Side-chain edits in a minibinder for a Bacillota RNA 2',3'-cyclic phosphodiesterase

Target: MRLFIAINFGDRALDAFEAARERLRAQAGRANYSRRENLHLTLAFLGELPGSRLADIEAAMSAAAAGAGAFTLSFDHAGRFRREGGDIWWLGAADCPALTALQSRLASELRARGFALEDRRFYPHLTLARRVFGAADPRSLLAGAVPCRVSGMSLMLSERPEGKLTYTELFYAAFAR

Starting binder: MSRRRLSARTRARLRRILRILHRLVKRLTREMRRAGGRASPEVKRAWRVARRLLIRIIEALAQ

Here is the predicted structure of the unmutated complex.
């Protein structure tokens, strides 16, 4: 099973993210645009794991959540990662020490339970589109800052049933505060 | 370790069941989240059973 841990967002935030995605589409044209239900911020990518590991992942998430409180994450800019097969466009958040601390605690709890994690710097972003070849102005994508209350994190299953990328929430860990 | 291949007909049936289970697990997980731990025993049991079935079917299709 292909697994990752993410922050999901409510309808008010998703409406703003979709508006930004449509502004990108109007400028850049054809690409692989993320569907509303797939918009998220990834905290940890776990990769391919057997179902027998789910209890350990849930324990790591619960332990990290017990040390966390709710916080506000503000999406206030856009950017891209350049790729030869088309760029990845994303929304970025203002500096958020609570988010960085959460991700660091989660990674520590997962590693303590034997999970292999990528050694990359945590760079929080919400992907709008992949395989983008067209041009756009990143400063035009958000009408204003999008404040989001974050009070928990989700374990997500990634699948492509019949070729359609589908994320299923398997577990939710609410923050203690 | 002996592995048995599923017939194409059986795999198609399991994929149909998997689609139903995906919707059910999504709904039950949302109910568990909204309830915060005060979900009824019936909802908790249904969530555990639906999740276990989902996982077993995914693993069976992965052979």
């Amino acid at each position: 099973m292909r697994l990752f841990i993410a922050i999901n967002f409510g309808d008010r935030a998703l409406d703003a993210f979709e508006a930004a995605r449509e502004r990108l589409r109007a400028q850049a044209g054809r690409a692989n645009y993320s569907r509303r239900e797939n918009l998220h911020l990834t905290l940890a990518f776990l990769g391919e794991l057997p179902g027998s590991r789910l209890a350990d992942i849930e324990a790591a998430m619960s332990a990290a959540a017990a040390g966390a409180g709710a916080f506000t994450l503000s999406f206030d800019h856009a950017g891209r990662f350049r790729r030869e097969g088309g760029d990845i466009w994303w929304l970025g958040a203002a500096d958020c020490p609570a988010l960085t601390a959460l991700q660091s605690r989660l990674a520590s709890e997962l590693r303590a339970r034997g999970f292999a994690l990528e050694d990359r710097r945590f760079y929080p972003h919400l992907t709008l589109a992949r395989r983008v070849f067209g041009a756009a102005d990143p400063r035009s994508l958000l009408a204003g800052a999008v404040p989001c209350r974050v009070s928990g994190m989700s374990l997500m299953l990634s699948e492509r049933p019949e070729g359609k990328l589908t994320y299923t929430e398997l577990f939710y860990a609410a923050f203690a505060r | 370790m002996s592995r048995r291949r599923l017939s194409a007909r059986t795999r198609a049936r399991l994929r149909r069941i998997l689609r139903i289970l995906h919707r059910l697990v999504k709904r039950l997980t949302r109910e568990m989240r909204r309830a915060g731990g005060r979900a009824s025993p019936e909802v908790k049991r249904a969530w555990r059973v639906a999740r276990r079935l989902l996982i077993r079917i995914i693993e069976a299709l992965a052979q």

The site on the phosphodiesterase comprised strand residues Met1, Leu157, Glu159 and Thr168 to Tyr172, the loop around Pro161, and helical Gly51, Leu54 and Glu58. The binder's first helix lay along the strands and loop, while its second reached the helical patch. All structures and binding outcomes were computational estimates, and none was measured.

Relative to the starting design, p.Thr29Ala was predicted to bind about as well. In the first helix, alanine gave up threonine's hydrogen bond to the backbone of target Glu169, but new contacts from binder Arg19, His22 and Val25 may have compensated. The starting sequence remained the working design.

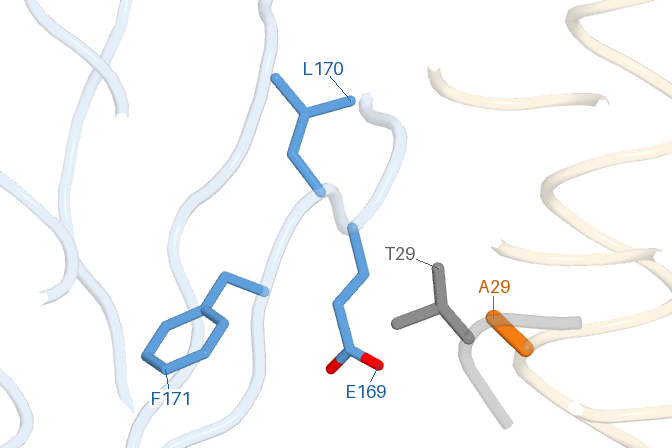
p.Thr29Ala beside target Glu169, Leu170 and Phe171, with the old side chain gray, the new one orange and target residues blue. In every panel, a dashed line is a polar contact in that particular model; the text follows the consensus of the predictions, so the two can differ.

Upon p.Arg51Lys+p.Ile55Glu+p.Glu59Ala, the complex was predicted to form less readily. Binder Arg51 had paired with target Glu58, Ile55 had rested against target Met1 and Leu54, and Glu59 had hydrogen-bonded to the backbone of target Gly51. The variant could not be placed reliably, and no one of these second-helix edits could be blamed.

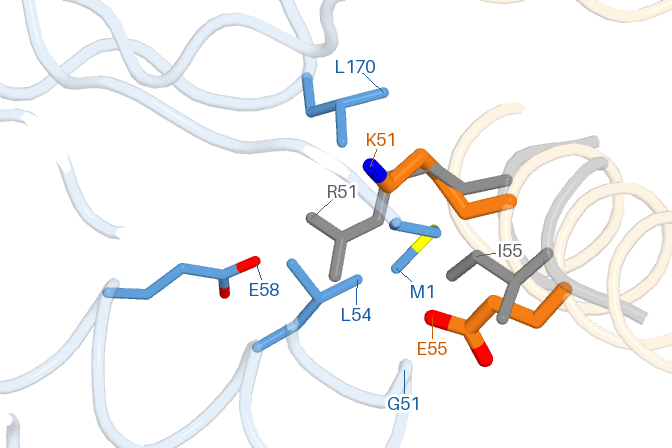
p.Arg51Lys and p.Ile55Glu, laid onto the earlier pose, near target Met1, Leu54 and Glu58.

Per the model, p.Leu18His+p.Leu54Met+p.Ile58Leu probably impaired recognition. Binder Leu18 had grazed target Glu159, binder Leu54 had grazed target Leu157 and Leu170, and Ile58 had leaned on target Met1. No dependable arrangement emerged, and these modest contacts did not explain why.

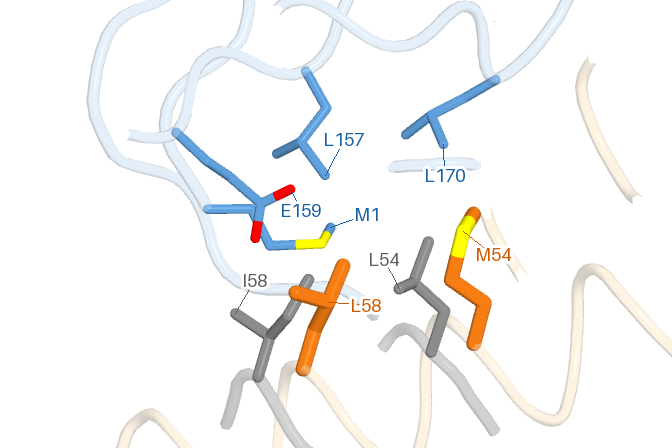
p.Ile58Leu and p.Leu54Met near target Met1, Leu157 and Leu170.

Against the target, p.Leu54Pro made for a far worse predicted binder, with no settled position. Since the leucine had made little contact, the likelier cause was distortion of the second helix: proline lacks the backbone amide hydrogen that helical bonding requires.

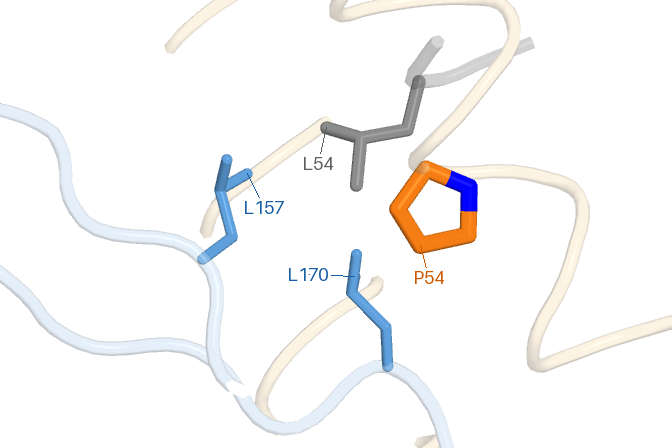
p.Leu54Pro near target Leu157 and Leu170.

Model output for p.Arg51His indicated greatly impaired binding, and the complex became uncertain. Arginine had both formed a salt bridge with target Glu58 and hydrogen-bonded to the backbone of target Leu170. Histidine, shorter and mostly uncharged, presumably could not serve both partners.

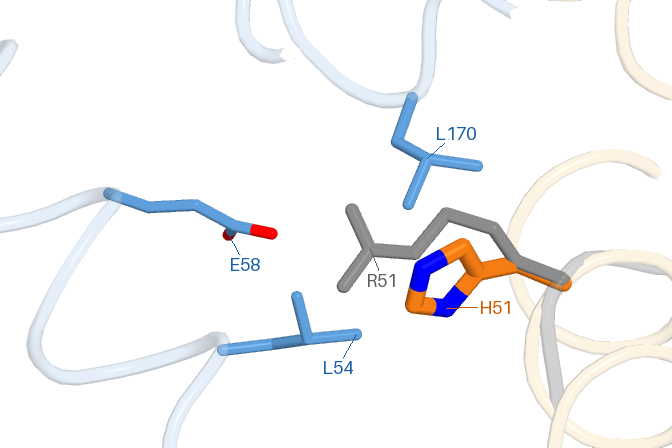
p.Arg51His, laid onto the earlier pose, near target Glu58 and Leu170.

Relative to the working design, p.His22Ile was predicted to bind far better. This first-helix position exchanged a hydrogen bond to target Glu159 for packing against target Pro161 and Thr168, and binder Leu18 also settled against Pro161. Burying the proline ring and threonine methyl was plausibly worth more than a polar bond competing with water. The variant became the working design.

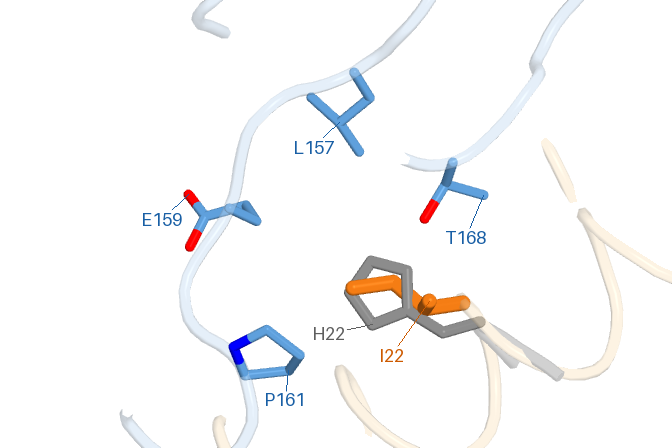
p.His22Ile among target Glu159, Pro161 and Thr168.

Upon p.Arg19Tyr+p.Val25Asn+p.Ile55Asn, the modelled complex formed far less readily and had no reliable geometry. Arg19 had lain against target Pro161 and Glu162, Val25 near target Glu169 and Leu170, and Ile55 against target Met1, Gly51 and Leu54. Asparagine is polar and poorly suited to helices, which may have mattered, although the edits were not separated.

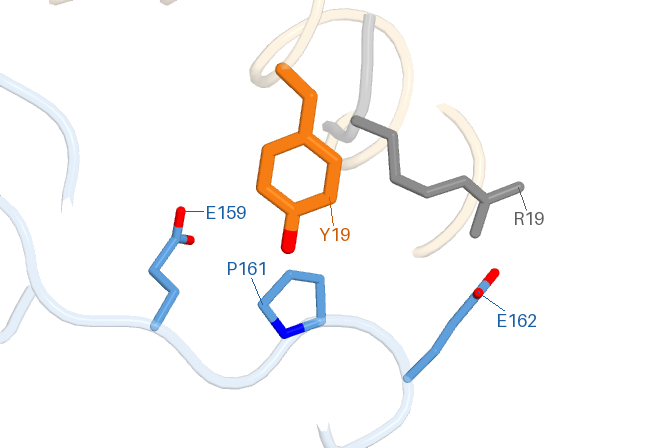
p.Arg19Tyr near target Pro161 and Glu162.

Per the model, p.Thr29Ala, now alongside Ile22, probably impaired recognition. In this background threonine hydrogen-bonded to the backbone of target Glu169 and Leu170 and also met Phe171, whereas alanine only touched Glu169. The once neutral edit apparently became costly because threonine was now doing more.

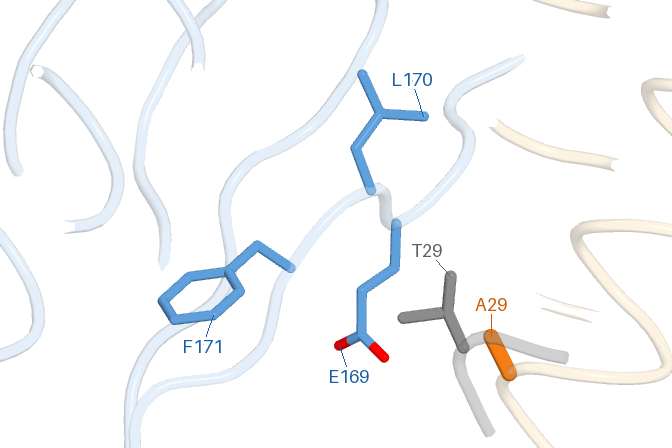
p.Thr29Ala beside target Glu169, Leu170 and Phe171.

Against the target, p.Arg33Leu made for a far worse predicted binder, which could not be positioned with confidence. This first-helix arginine had formed a salt bridge with target Glu169 and lain against Tyr172. Leucine offered the carboxylate no polar partner, a likely reason for the loss.

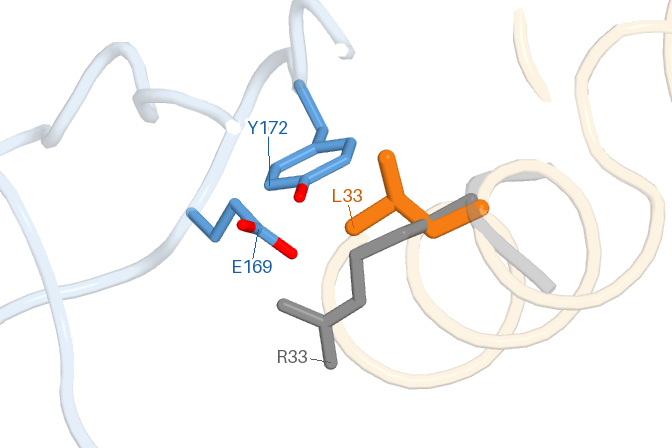
p.Arg33Leu, laid onto the earlier pose, near target Glu169 and Tyr172.

Model output for p.Arg23Lys+p.Ile58Phe+p.Glu59His indicated impaired binding. Position 23 made no steady contact either way, and phenylalanine met target Met1 and Leu157 as isoleucine had. Histidine lost the hydrogen bond to the backbone of target Gly51, while binder Leu18 and Ile22 left target Pro161. Either loss could have contributed.

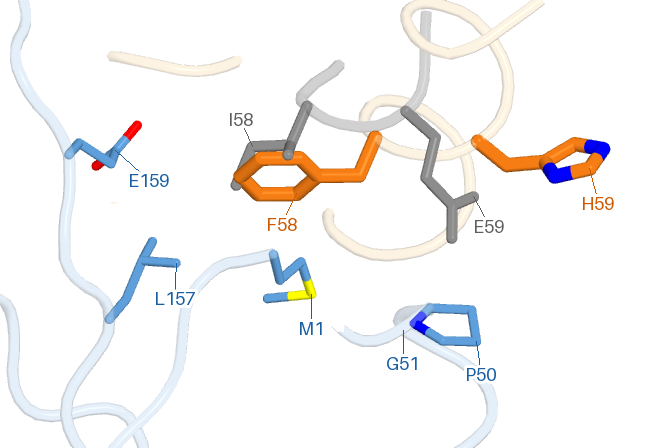
p.Ile58Phe and p.Glu59His near target Met1, Gly51 and Leu157.

Relative to the working design, p.Thr29Val+p.Arg51Leu+p.Leu54Phe was predicted to bind far worse. Valine kept some packing but lacked threonine's hydroxyl for bonding to the target backbone, and leucine abandoned the salt bridge to target Glu58. Although phenylalanine reached target Leu157 and Leu170, added nonpolar contact seemed a poor substitute for these bonds, and the hold on target Pro161 also lapsed.

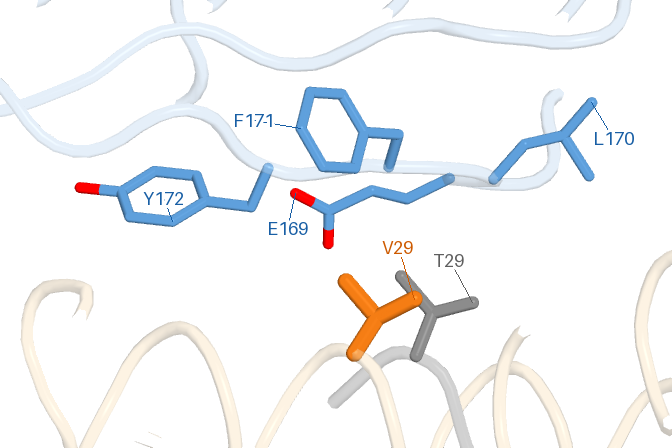
p.Thr29Val beside target Glu169, Leu170 and Phe171.

Upon p.Arg19Ala+p.Arg30Lys+p.Ile55Val, the complex was predicted to form more readily. Alanine still touched target Glu162, lysine remained at the fringe of target Glu169, and valine kept target Met1 and Gly51 while releasing target Leu54. Binder Arg15 gained a hydrogen bond to the backbone of target Arg160. Smaller side chains may have allowed closer seating, but no single edit could be credited. All three entered the working design.

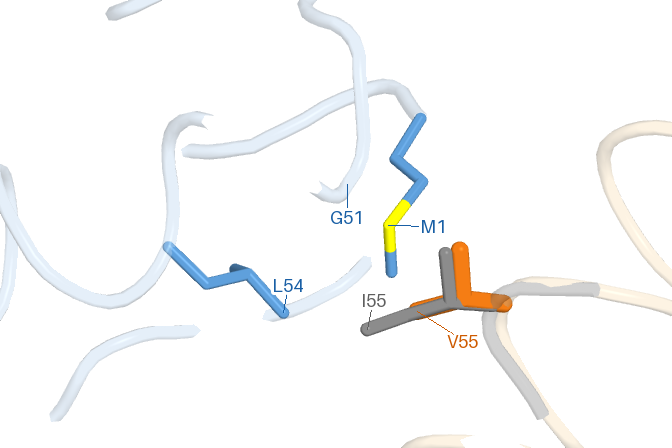
p.Ile55Val near target Met1, Gly51 and Leu54.

Per the model, p.Leu24Arg+p.Lys26Gln+p.Arg33His probably left recognition intact. Position 24 stayed clear of the target, while glutamine gained hydrogen bonds to target Thr168 and the Tyr167 backbone. Histidine hydrogen-bonded to target Glu169 and kept Tyr172, suggesting that a neutral polar partner could suffice here. Binder Ile22 and Thr29 lost some contacts, and the edits were not retained.

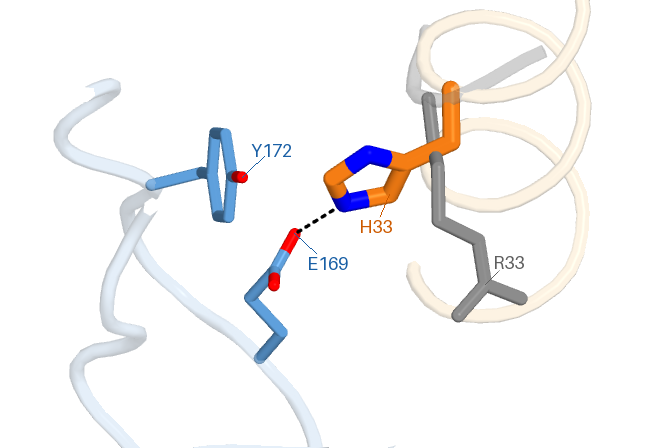
p.Arg33His near target Glu169 and Tyr172, with the old binder laid onto the new pose.

Against the target, p.Ile58Asp made for an essentially unchanged predicted binder. Aspartate kept target Met1, lost Leu157 and hydrogen-bonded to the backbone of target Gly51. The binder shifted, trading contacts on the target's Arg160 to Glu162 loop for others along the strands, which may have balanced out. Ile58 was kept.

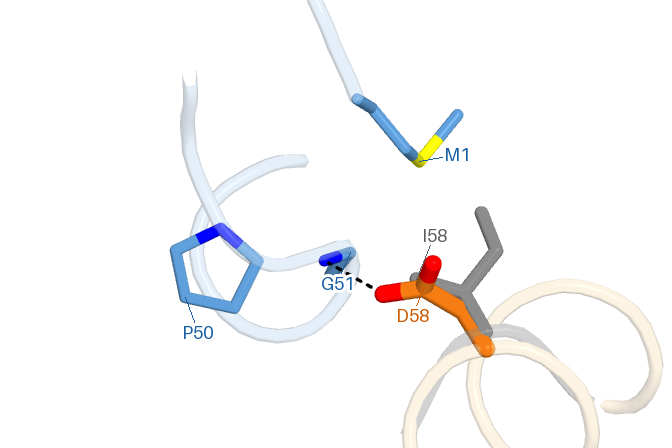
p.Ile58Asp near target Met1, Pro50 and Gly51, with the old binder laid onto the new pose.

Model output for p.Arg15Phe+p.Leu18Ile+p.Arg51Ala indicated greatly impaired binding. Phenylalanine lost the bond to the backbone of target Arg160, and isoleucine withdrew from target Glu159 and Pro161. Alanine touched target Leu170 but could not pair with target Glu58. Both helices thus lost anchors, and their shares of the decline were unresolved.

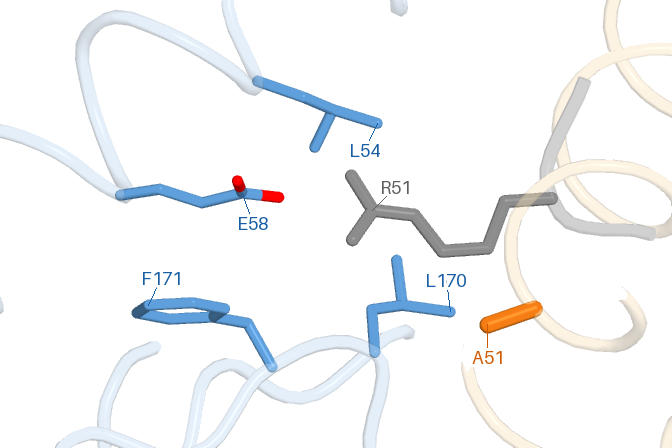
p.Arg51Ala near target Glu58, Leu170 and Phe171.

Relative to the working design, p.Leu18Arg was predicted to bind far worse. Arginine made a salt bridge with target Glu159, but leucine's packing against Pro161 disappeared, as did loop contacts from binder Arg15, Ala19 and Ile22. The charge pair apparently could not repay the loss of a snug nonpolar fit.

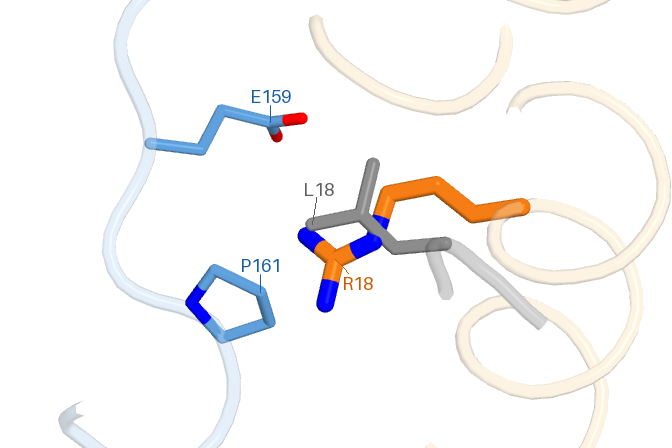
p.Leu18Arg near target Glu159 and Pro161.

Upon p.Lys26Gln+p.Arg33His+p.Ile58Val, the modelled complex formed about as readily. Glutamine again bonded to the backbone of target Tyr167, histidine engaged target Glu169 and Tyr172, and valine kept target Met1 but not Leu157. Binder Arg15 and Thr29 lost bonds to the target backbone, perhaps offsetting the gains, and the working design stood.

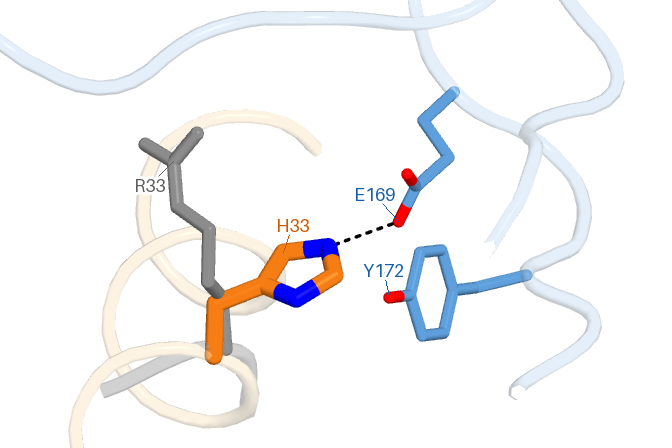
p.Arg33His near target Glu169 and Tyr172, with the old binder laid onto the new pose.

The best design overall carried p.Arg19Ala+p.His22Ile+p.Arg30Lys+p.Ile55Val. It had a confidently modelled interface and was predicted to bind far better than the start.

Final binder: MSRRRLSARTRARLRRILAILIRLVKRLTKEMRRAGGRASPEVKRAWRVARRLLVRIIEALAQ

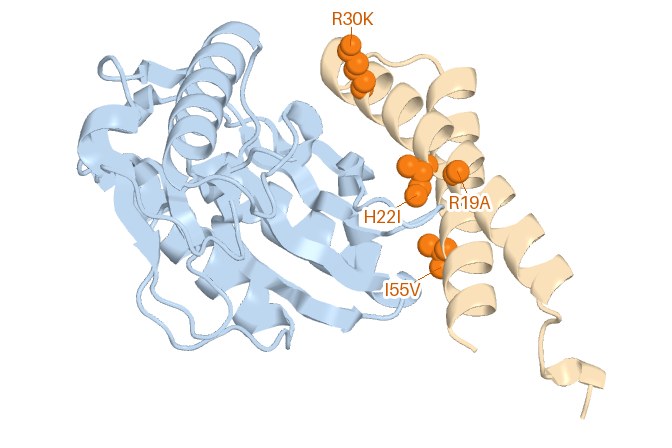
The final complex, with the target pale blue, the binder pale orange and side chains differing from the start as orange spheres.

The predictions favored nonpolar cover for target Pro161 and Thr168, supplied by binder Leu18 and Ile22, together with well-placed polar anchors. These were binder Arg51 for target Glu58 and the Leu170 backbone, Thr29 for the Glu169 backbone, and a hydrogen-bond donor at position 33, arginine or possibly histidine, for the Glu169 side chain. Binder Arg15 and Glu59 added bonds to the target backbone, and Trp47, never edited, covered target Phe171. Small Ala19 and Val55 were favored as part of a combined change, while position 58 tolerated some variation. The predictions argued against replacing Arg51, stripping polarity from positions 29 or 33, placing proline within the second helix, and pursuing target Glu159 at the expense of packing on the neighboring loop.